The target is an SRPBCC family protein from an Alphaproteobacteria bacterium. Its site combines a strand near the start of the chain with helices and loops, offering a largely hydrophobic surface dotted with polar and charged side chains.

Target sequence: MHRLLHATAGFVVAAVLSCPAQAAVNDAAANGFSVTETAHIAAGPDKVYAELIAPSHWWSAAHSYSKDAANFSLDAKAGGCWTEKLPDGGAVCHLTVTFVDPGKSLVLHGGLGPLSGLGIAGALTYELKAANGGTDITMTYNVGGYLKDGLAAFAPPVDHVLGEQLARLKARIETGSPETK

The starting binder is an antibody Fv, numbered sequentially along each chain: VH: EVQLQESGPSLVKPSQTLSLTCSVTGDSDSSDLWSWIRKFPGNKLEYMGYIFDDGDTGYHPSLKSRISITRDTSKNQHYLQLSSVTTEDTATYYCANGAMRYWGEGTLVTVSA VL: DIVLTQSPATLSVTPGDSVSLSCRASQSVKNLVHWYQQKSHESPRLLIKYASESVSGIPSRFSGSGSGTDFTLSINSVETEDFGMYFCQQSHSSYLTFGGGTKLEIK

Computed backbone of the complex, before any changes:
Amino acid sequence: MHRLLHATAGFVVAAVLSCPAQAAVNDAAANGFSVTETAHIAAGPDKVYAELIAPSHWWSAAHSYSKDAANFSLDAKAGGCWTEKLPDGGAVCHLTVTFVDPGKSLVLHGGLGPLSGLGIAGALTYELKAANGGTDITMTYNVGGYLKDGLAAFAPPVDHVLGEQLARLKARIETGSPETK
Amino acid sequence: EVQLQESGPSLVKPSQTLSLTCSVTGDSDSSDLWSWIRKFPGNKLEYMGYIFDDGDTGYHPSLKSRISITRDTSKNQHYLQLSSVTTEDTATYYCANGAMRYWGEGTLVTVSA
Amino acid sequence: DIVLTQSPATLSVTPGDSVSLSCRASQSVKNLVHWYQQKSHESPRLLIKYASESVSGIPSRFSGSGSGTDFTLSINSVETEDFGMYFCQQSHSSYLTFGGGTKLEIK
Repeated sequence: MHRLLHATAGFVVAAVLSCPAQAAVNDAAANGFSVTETAHIAAGPDKVYAELIAPSHWWSAAHSYSKDAANFSLDAKAGGCWTEKLPDGGAVCHLTVTFVDPGKSLVLHGGLGPLSGLGIAGALTYELKAANGGTDITMTYNVGGYLKDGLAAFAPPVDHVLGEQLARLKARIETGSPETK
Repeated sequence: EVQLQESGPSLVKPSQTLSLTCSVTGDSDSSDLWSWIRKFPGNKLEYMGYIFDDGDTGYHPSLKSRISITRDTSKNQHYLQLSSVTTEDTATYYCANGAMRYWGEGTLVTVSA
Repeated sequence: DIVLTQSPATLSVTPGDSVSLSCRASQSVKNLVHWYQQKSHESPRLLIKYASESVSGIPSRFSGSGSGTDFTLSINSVETEDFGMYFCQQSHSSYLTFGGGTKLEIK
């Protein structure tokens, strides 16, 4: 039986939690794909938003160029960047902020990680809604562009990474540590 | 037009690290994503993980603490390491491209005392 | 994890018969199901992607269909080279899973 139980992540439940964390590829085609991650976080939307815009607190260093999450920052205003500082004075703007509604919504544009060099762009959207004494957060990444053999095969790896990061945000807020064990 | 070939030892002792190489030949410059899959006795297939050309990886949660996928683009090779193996890791190991259209021939690895 | 249940486990047919192989998902996977053939001593071969999309180089006698949790691979007029194992695979979840397989064998 290859049944992986997401009990610890998916069953933060009962009196405060009604919606387990979920990750799914919505659609995948040659010219693009869509992935959605959802979670219920046992904290109010303002606290969730404050951590969301501080990626150094929760984004995994394993999915970074510098391998040090302390190098991440996010300037949460239209035109601002989700930046990673690199050694020797370099920097990466991973995503550009295109919309903010503090405590409610954050939209960024760009190609995450391996997608950044491929003539590919996406819209990463976070939506926060107060629910059941906490916050329901939905993250959607809609990607489009050209790749010779099509983009569809990239959807599961992208879904995996993004689902992992949303779970780390939840853990950071609920326990003080982004580690999900 | 793309060919993949797995290589490495066919017999590994329990508690050791299984190490395999996938060599890619042919006109493969358009692929940016590579996968490892294994097939257990009894025809059960398990997706193990992936690597992008920039080195970014992702792994099946049940393997996360024991698996490492790496690459050497100058040699057109990527590598699988699985540490602390047990007899339950006995399987035929395949590498494939990201769409899993092109597969290697597979290599049987037996874990036995 | 999304479990894919394939039935029957073994299907015995005579060449020329038309057959259908079933794959049932434990939850909706939309159209994100793919079918593979694996003959003895060979690697898996992709036959159908996204439930019903044809793959270049695959004979037209192979077709796929599906609804929500139920997916079907159809082989119209089975040929002797079609005998072997058939697997479905889903890509709706980031944790890709395969079905247990159906063995297609000569009657």

Every structure and binding effect here is a computational prediction, and none is an experimental result. Each mutant is built on and compared with the template, meaning the best design so far.

We begin with light leucine 32 to valine. The leucine rests against the target's Val25. The modelled interface deteriorates. The pose shifts, the valine meets target Ala28 instead, and despite a new salt bridge from heavy Arg101 to target Asp149, packing on target Ala24 and Ala153 is lost. Valine may be too short to hold the original arrangement.

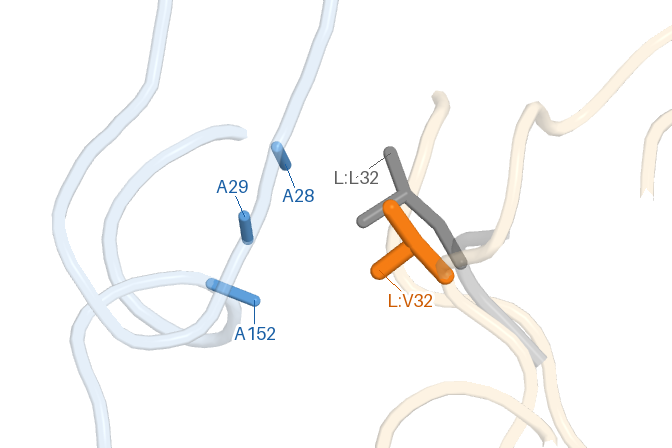
Light leucine 32 to valine near target Ala28, Ala29 and Ala152, with the old binder laid onto the new pose, the old side chain gray, the new orange and the target blue. Throughout, dashed lines are the polar contacts of just the one model drawn; the description keeps to bonds found in a majority of the models.

The next mutant pairs heavy tryptophan 34 to isoleucine with heavy aspartate 53 to tyrosine. Neither old residue has a steady target contact. The modelled interface improves, and this becomes the template. Ile34 stays out of contact, while Tyr53 packs on target Pro114 and Leu118 and hydrogen bonds to the Pro114 backbone. A ring plausibly suits that greasy patch better than a charge, though neither mutation is tested alone.

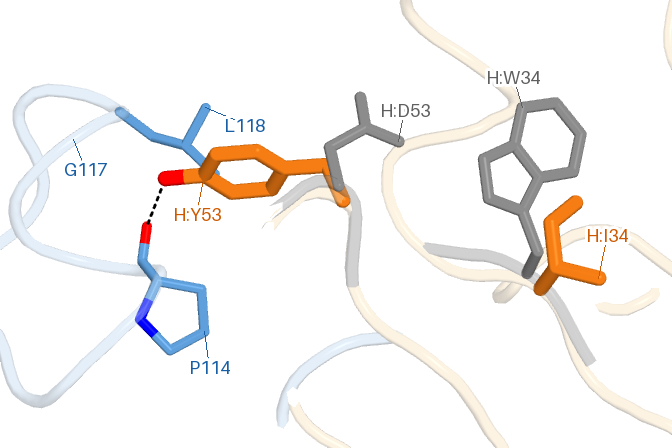
Heavy aspartate 53 to tyrosine and tryptophan 34 to isoleucine, with target Pro114, Gly117 and Leu118.

Heavy threonine 57 to alanine alters a residue that only grazes the target's His63. This improves the modelled interface and is carried forward. Alanine makes the same faint contact, so the contacts don't explain the gain.

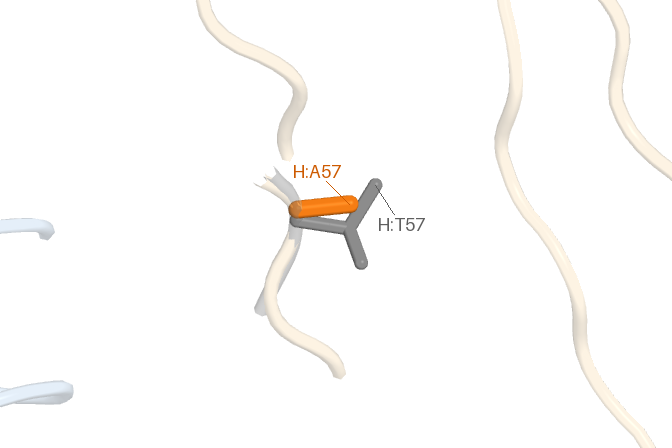
Heavy threonine 57 to alanine, with no target residue close enough to draw.

Now heavy aspartate 27 to isoleucine comes with light histidine 92 to tyrosine. The aspartate forms a salt bridge with target Lys148, close to the like-charged Asp149; the histidine packs on target Ala24 and hydrogen bonds to the Val25 backbone. The modelled interface deteriorates sharply. Ile27 loses contact, while Tyr92 packs on Ala24 and Val25 but keeps only the backbone-to-backbone bond. The missing salt bridge is a likely cost, but either mutation could be responsible.

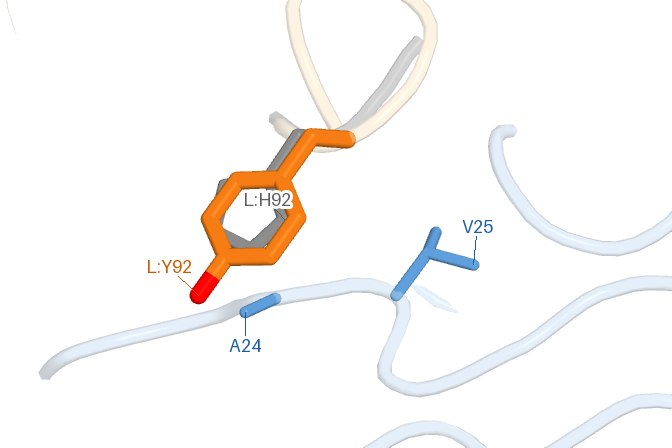
Light histidine 92 to tyrosine beside target Ala24 and Val25.

Heavy aspartate 29 to glycine is combined with light leucine 32 to valine. The old side chains lie against target Lys148 and Val25, respectively. The result is a poorer modelled interface. Glycine makes no steady contact, and valine hardly reaches Val25. Since the valine already fared worse alone, the glycine need not be to blame.

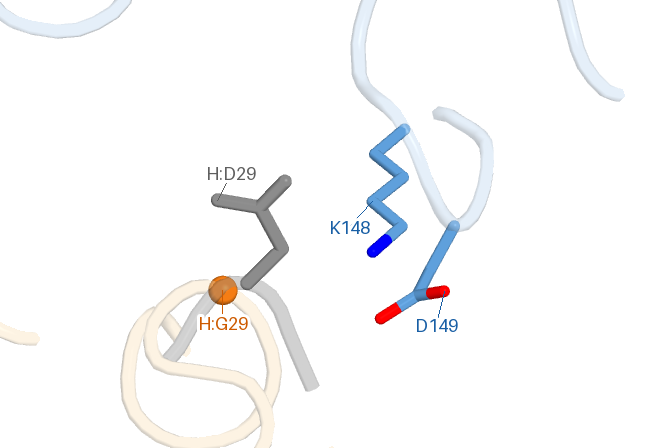
Heavy aspartate 29 to glycine near target Lys148 and Asp149.

Heavy glycine 98 to tyrosine puts a ring where the binder just brushes target Ala153. The modelled interface deteriorates, even though the tyrosine packs on target Ala153 and Phe154. The contacts offer no clear reason; perhaps this loop needs glycine's small size or backbone freedom.

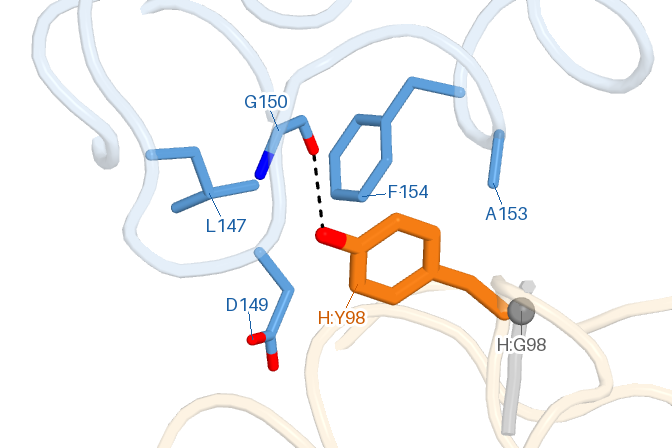
Heavy glycine 98 to tyrosine among target Leu147, Asp149, Ala153 and Phe154.

Another pair is heavy serine 30 to aspartate and light leucine 32 to phenylalanine. The serine hydrogen bonds to target Asp149, and the leucine sits on target Val25. The modelled interface is essentially unchanged, so the template stays. Phenylalanine spreads across target Val25, Asn26 and Asp27, while the new aspartate brings a like charge close to Asp149. Extra packing and repulsion may cancel.

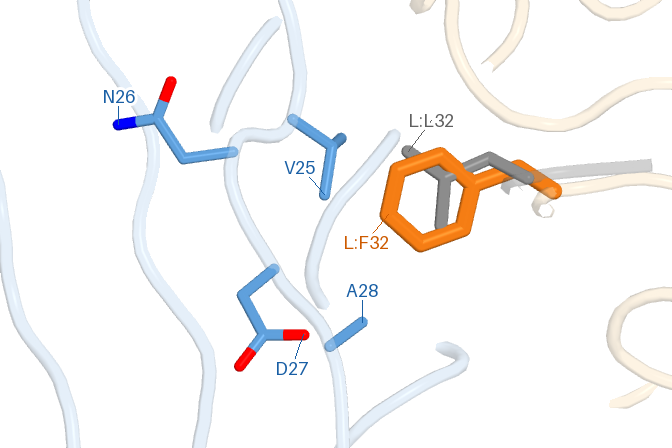
Light leucine 32 to phenylalanine beside target Val25, Asn26, Asp27 and Ala28.

With heavy tyrosine 50 to valine, we change a residue that packs on target Pro157 and His160 and hydrogen bonds to the Pro157 backbone. A large deterioration of the modelled interface follows. Valine still touches Pro157, but the hydrogen bond and the His160 packing are gone, suggesting that the ring and its hydroxyl do real work here.

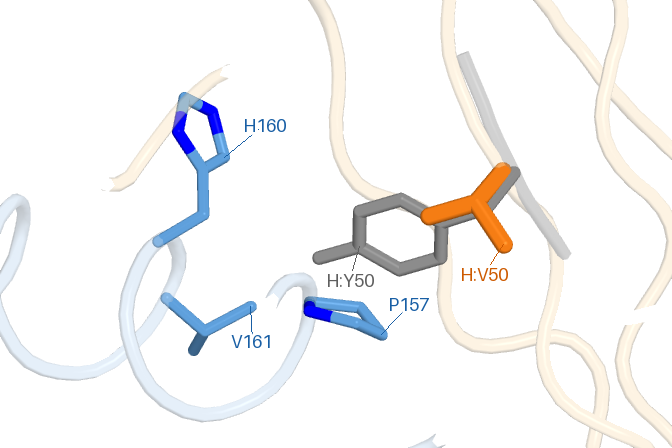
Heavy tyrosine 50 to valine near target Pro157, His160 and Val161.

Heavy aspartate 32 to leucine replaces a charge at the fringe of target Leu118, Leu147 and Phe154. The modelled interface improves, giving a new template. Leucine packs against all three, and elsewhere light Lys30 settles on target Asn26. The likely reason is that this oily cluster can bury a leucine but offers a carboxylate no partner.

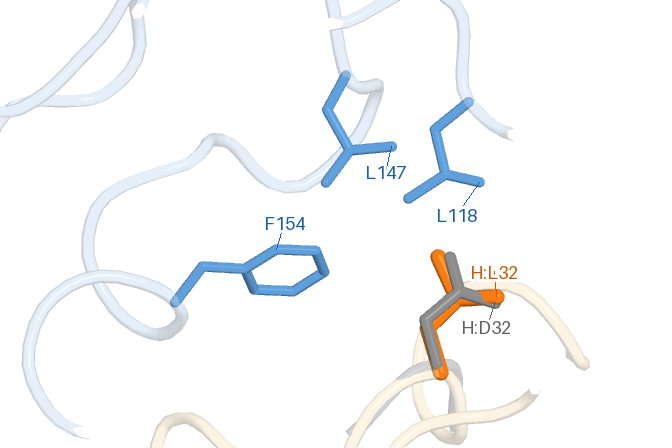
Heavy aspartate 32 to leucine with target Leu118, Leu147 and Phe154.

Next is heavy aspartate 56 to serine. The aspartate both packs on and hydrogen bonds to the target's His63. Here the modelled interface deteriorates badly. Serine scarcely reaches the histidine, and a new hydrogen bond from heavy Tyr50 to target His160 doesn't compensate. His63 seems to need the longer, negatively charged acceptor.

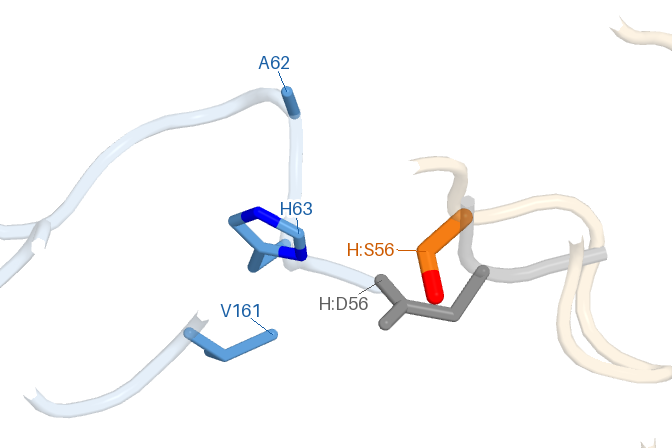
Heavy aspartate 56 to serine near target Ala62, His63 and Val161.

Light histidine 92 to arginine revisits the residue that packs on target Ala24 and bonds to the Val25 backbone. The modelled interface holds about level, and the histidine is retained. Arginine reproduces those contacts, although light Lys30 slips off target Asn26. Bonding to the target's backbone apparently doesn't require histidine specifically.

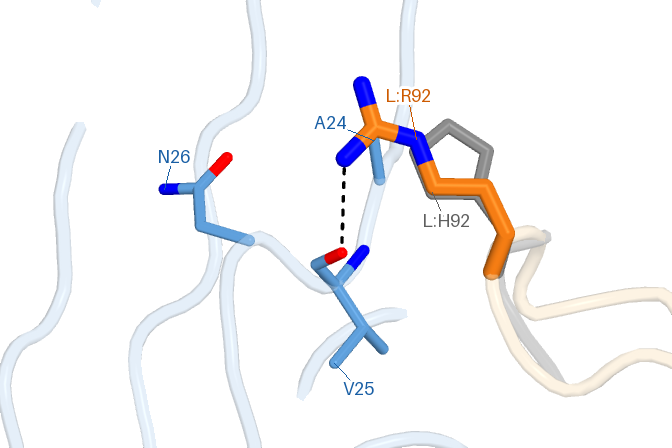
Light histidine 92 to arginine beside target Ala24, Val25 and Asn26.

Heavy tyrosine 50 to arginine again alters the ring that lies on target Pro157 and His160. The modelled interface deteriorates steeply. Like valine, arginine keeps only the Pro157 packing; the light chain also loses its contact with target Ala24 and a hydrogen bond to target Asp159. Length alone seems no substitute for a flat ring with a well-placed hydroxyl.

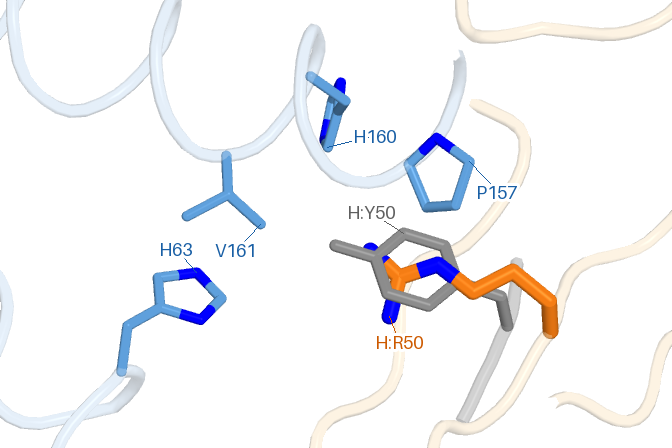
Heavy tyrosine 50 to arginine among target His63, Pro157, His160 and Val161.

Heavy glycine 58 to lysine arrives together with light lysine 30 to serine. The glycine skims target His160, and the old lysine packs on target Asn26. The modelled interface comes out much worse. Lys58 packs on His160, Ser30 loses contact, and the pose shifts, breaking the salt bridge to target Lys148 and pulling heavy Leu32 off target Leu118. The added bulk may push the binder aside, but the two mutations can't be separated.

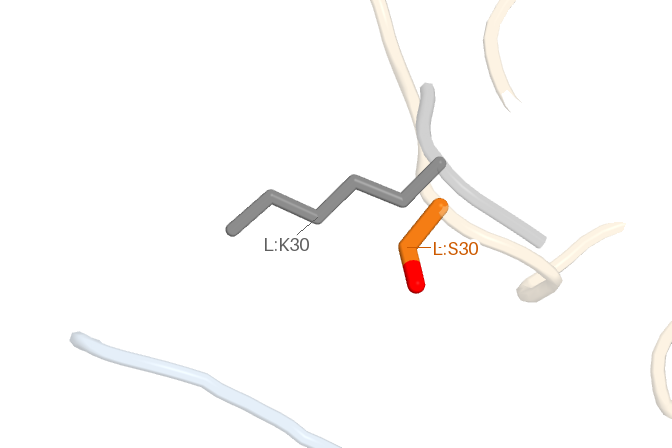
Light lysine 30 to serine, with the old binder laid onto the new pose and no target residue close enough to draw.

Light tyrosine 95 to proline changes a residue that packs on target His160. The modelled interface improves, and this mutant becomes the template. Proline itself has no steady contact, but its neighbours rearrange. Light Ser93 now hydrogen bonds to the target's Ala23 backbone and light Ser94 to target His160, while Ser94 releases target Asp159 and light His92 gives up one bond to target Val25. Proline probably helps by reshaping the loop.

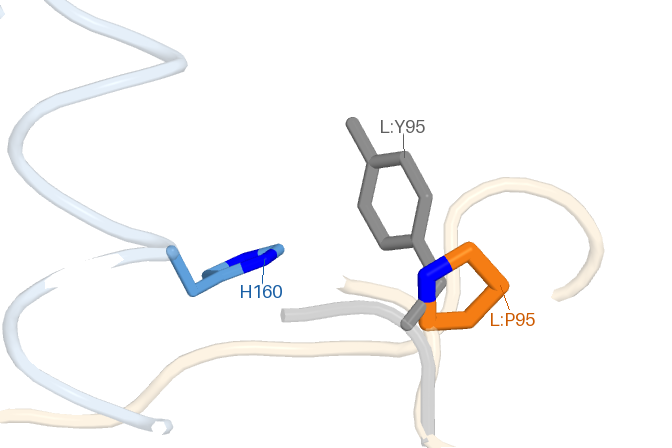
Light tyrosine 95 to proline near target His160.

Heavy phenylalanine 52 to tyrosine adds a hydroxyl to a ring nestled among target Pro114, Phe154 and Pro157. The modelled interface deteriorates. The same residues are contacted and no hydrogen bond appears, so the hydroxyl may be buried without a partner.

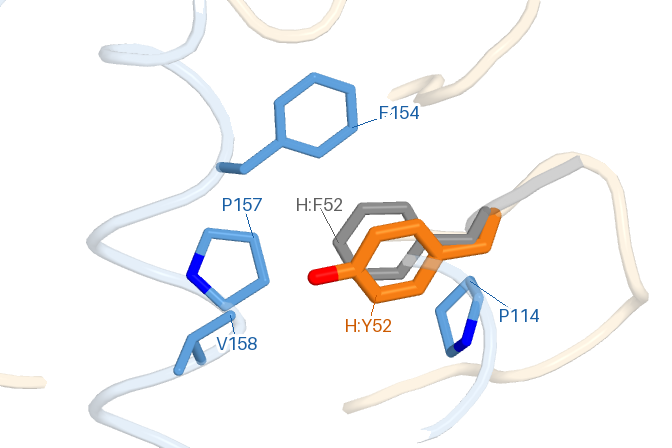
Heavy phenylalanine 52 to tyrosine among target Pro114, Phe154, Pro157 and Val158.

The best design is therefore the light Pro95 mutant, which also carries heavy Ile34, Tyr53, Ala57 and Leu32. Its interface is confidently modelled and predicted to be far better than the starting one.

Final sequence: VH: EVQLQESGPSLVKPSQTLSLTCSVTGDSDSSLLISWIRKFPGNKLEYMGYIFYDGDAGYHPSLKSRISITRDTSKNQHYLQLSSVTTEDTATYYCANGAMRYWGEGTLVTVSA VL: DIVLTQSPATLSVTPGDSVSLSCRASQSVKNLVHWYQQKSHESPRLLIKYASESVSGIPSRFSGSGSGTDFTLSINSVETEDFGMYFCQQSHSSPLTFGGGTKLEIK

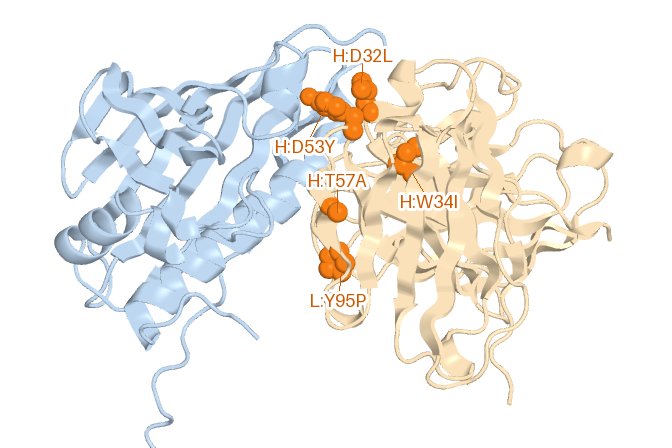
The whole final complex, with the target pale blue, the binder pale orange and side chains that differ from the start as orange spheres.

For this target, the predictions favor hydrophobic cover over its Pro114, Leu118, Leu147, Phe154 and Pro157. The heavy chain supplies it with leucines at 32 and 33, phenylalanine at 52, and tyrosines at 50 and 53 that also hydrogen bond to the target's backbone. Around that core, they favor heavy Asp56 for target His63 and, less certainly, heavy Asp27 for target Lys148. On the light chain, they favor a side chain larger than valine at 32, histidine or arginine at 92 along the target's strand, and proline at 95.

The predictions argue against a negative charge at heavy 32, an added hydroxyl at heavy 52, a ring at heavy 98, and giving up heavy Tyr50 or Asp56. Extra contact alone is no guarantee: the side chain has to match the chemistry and space available.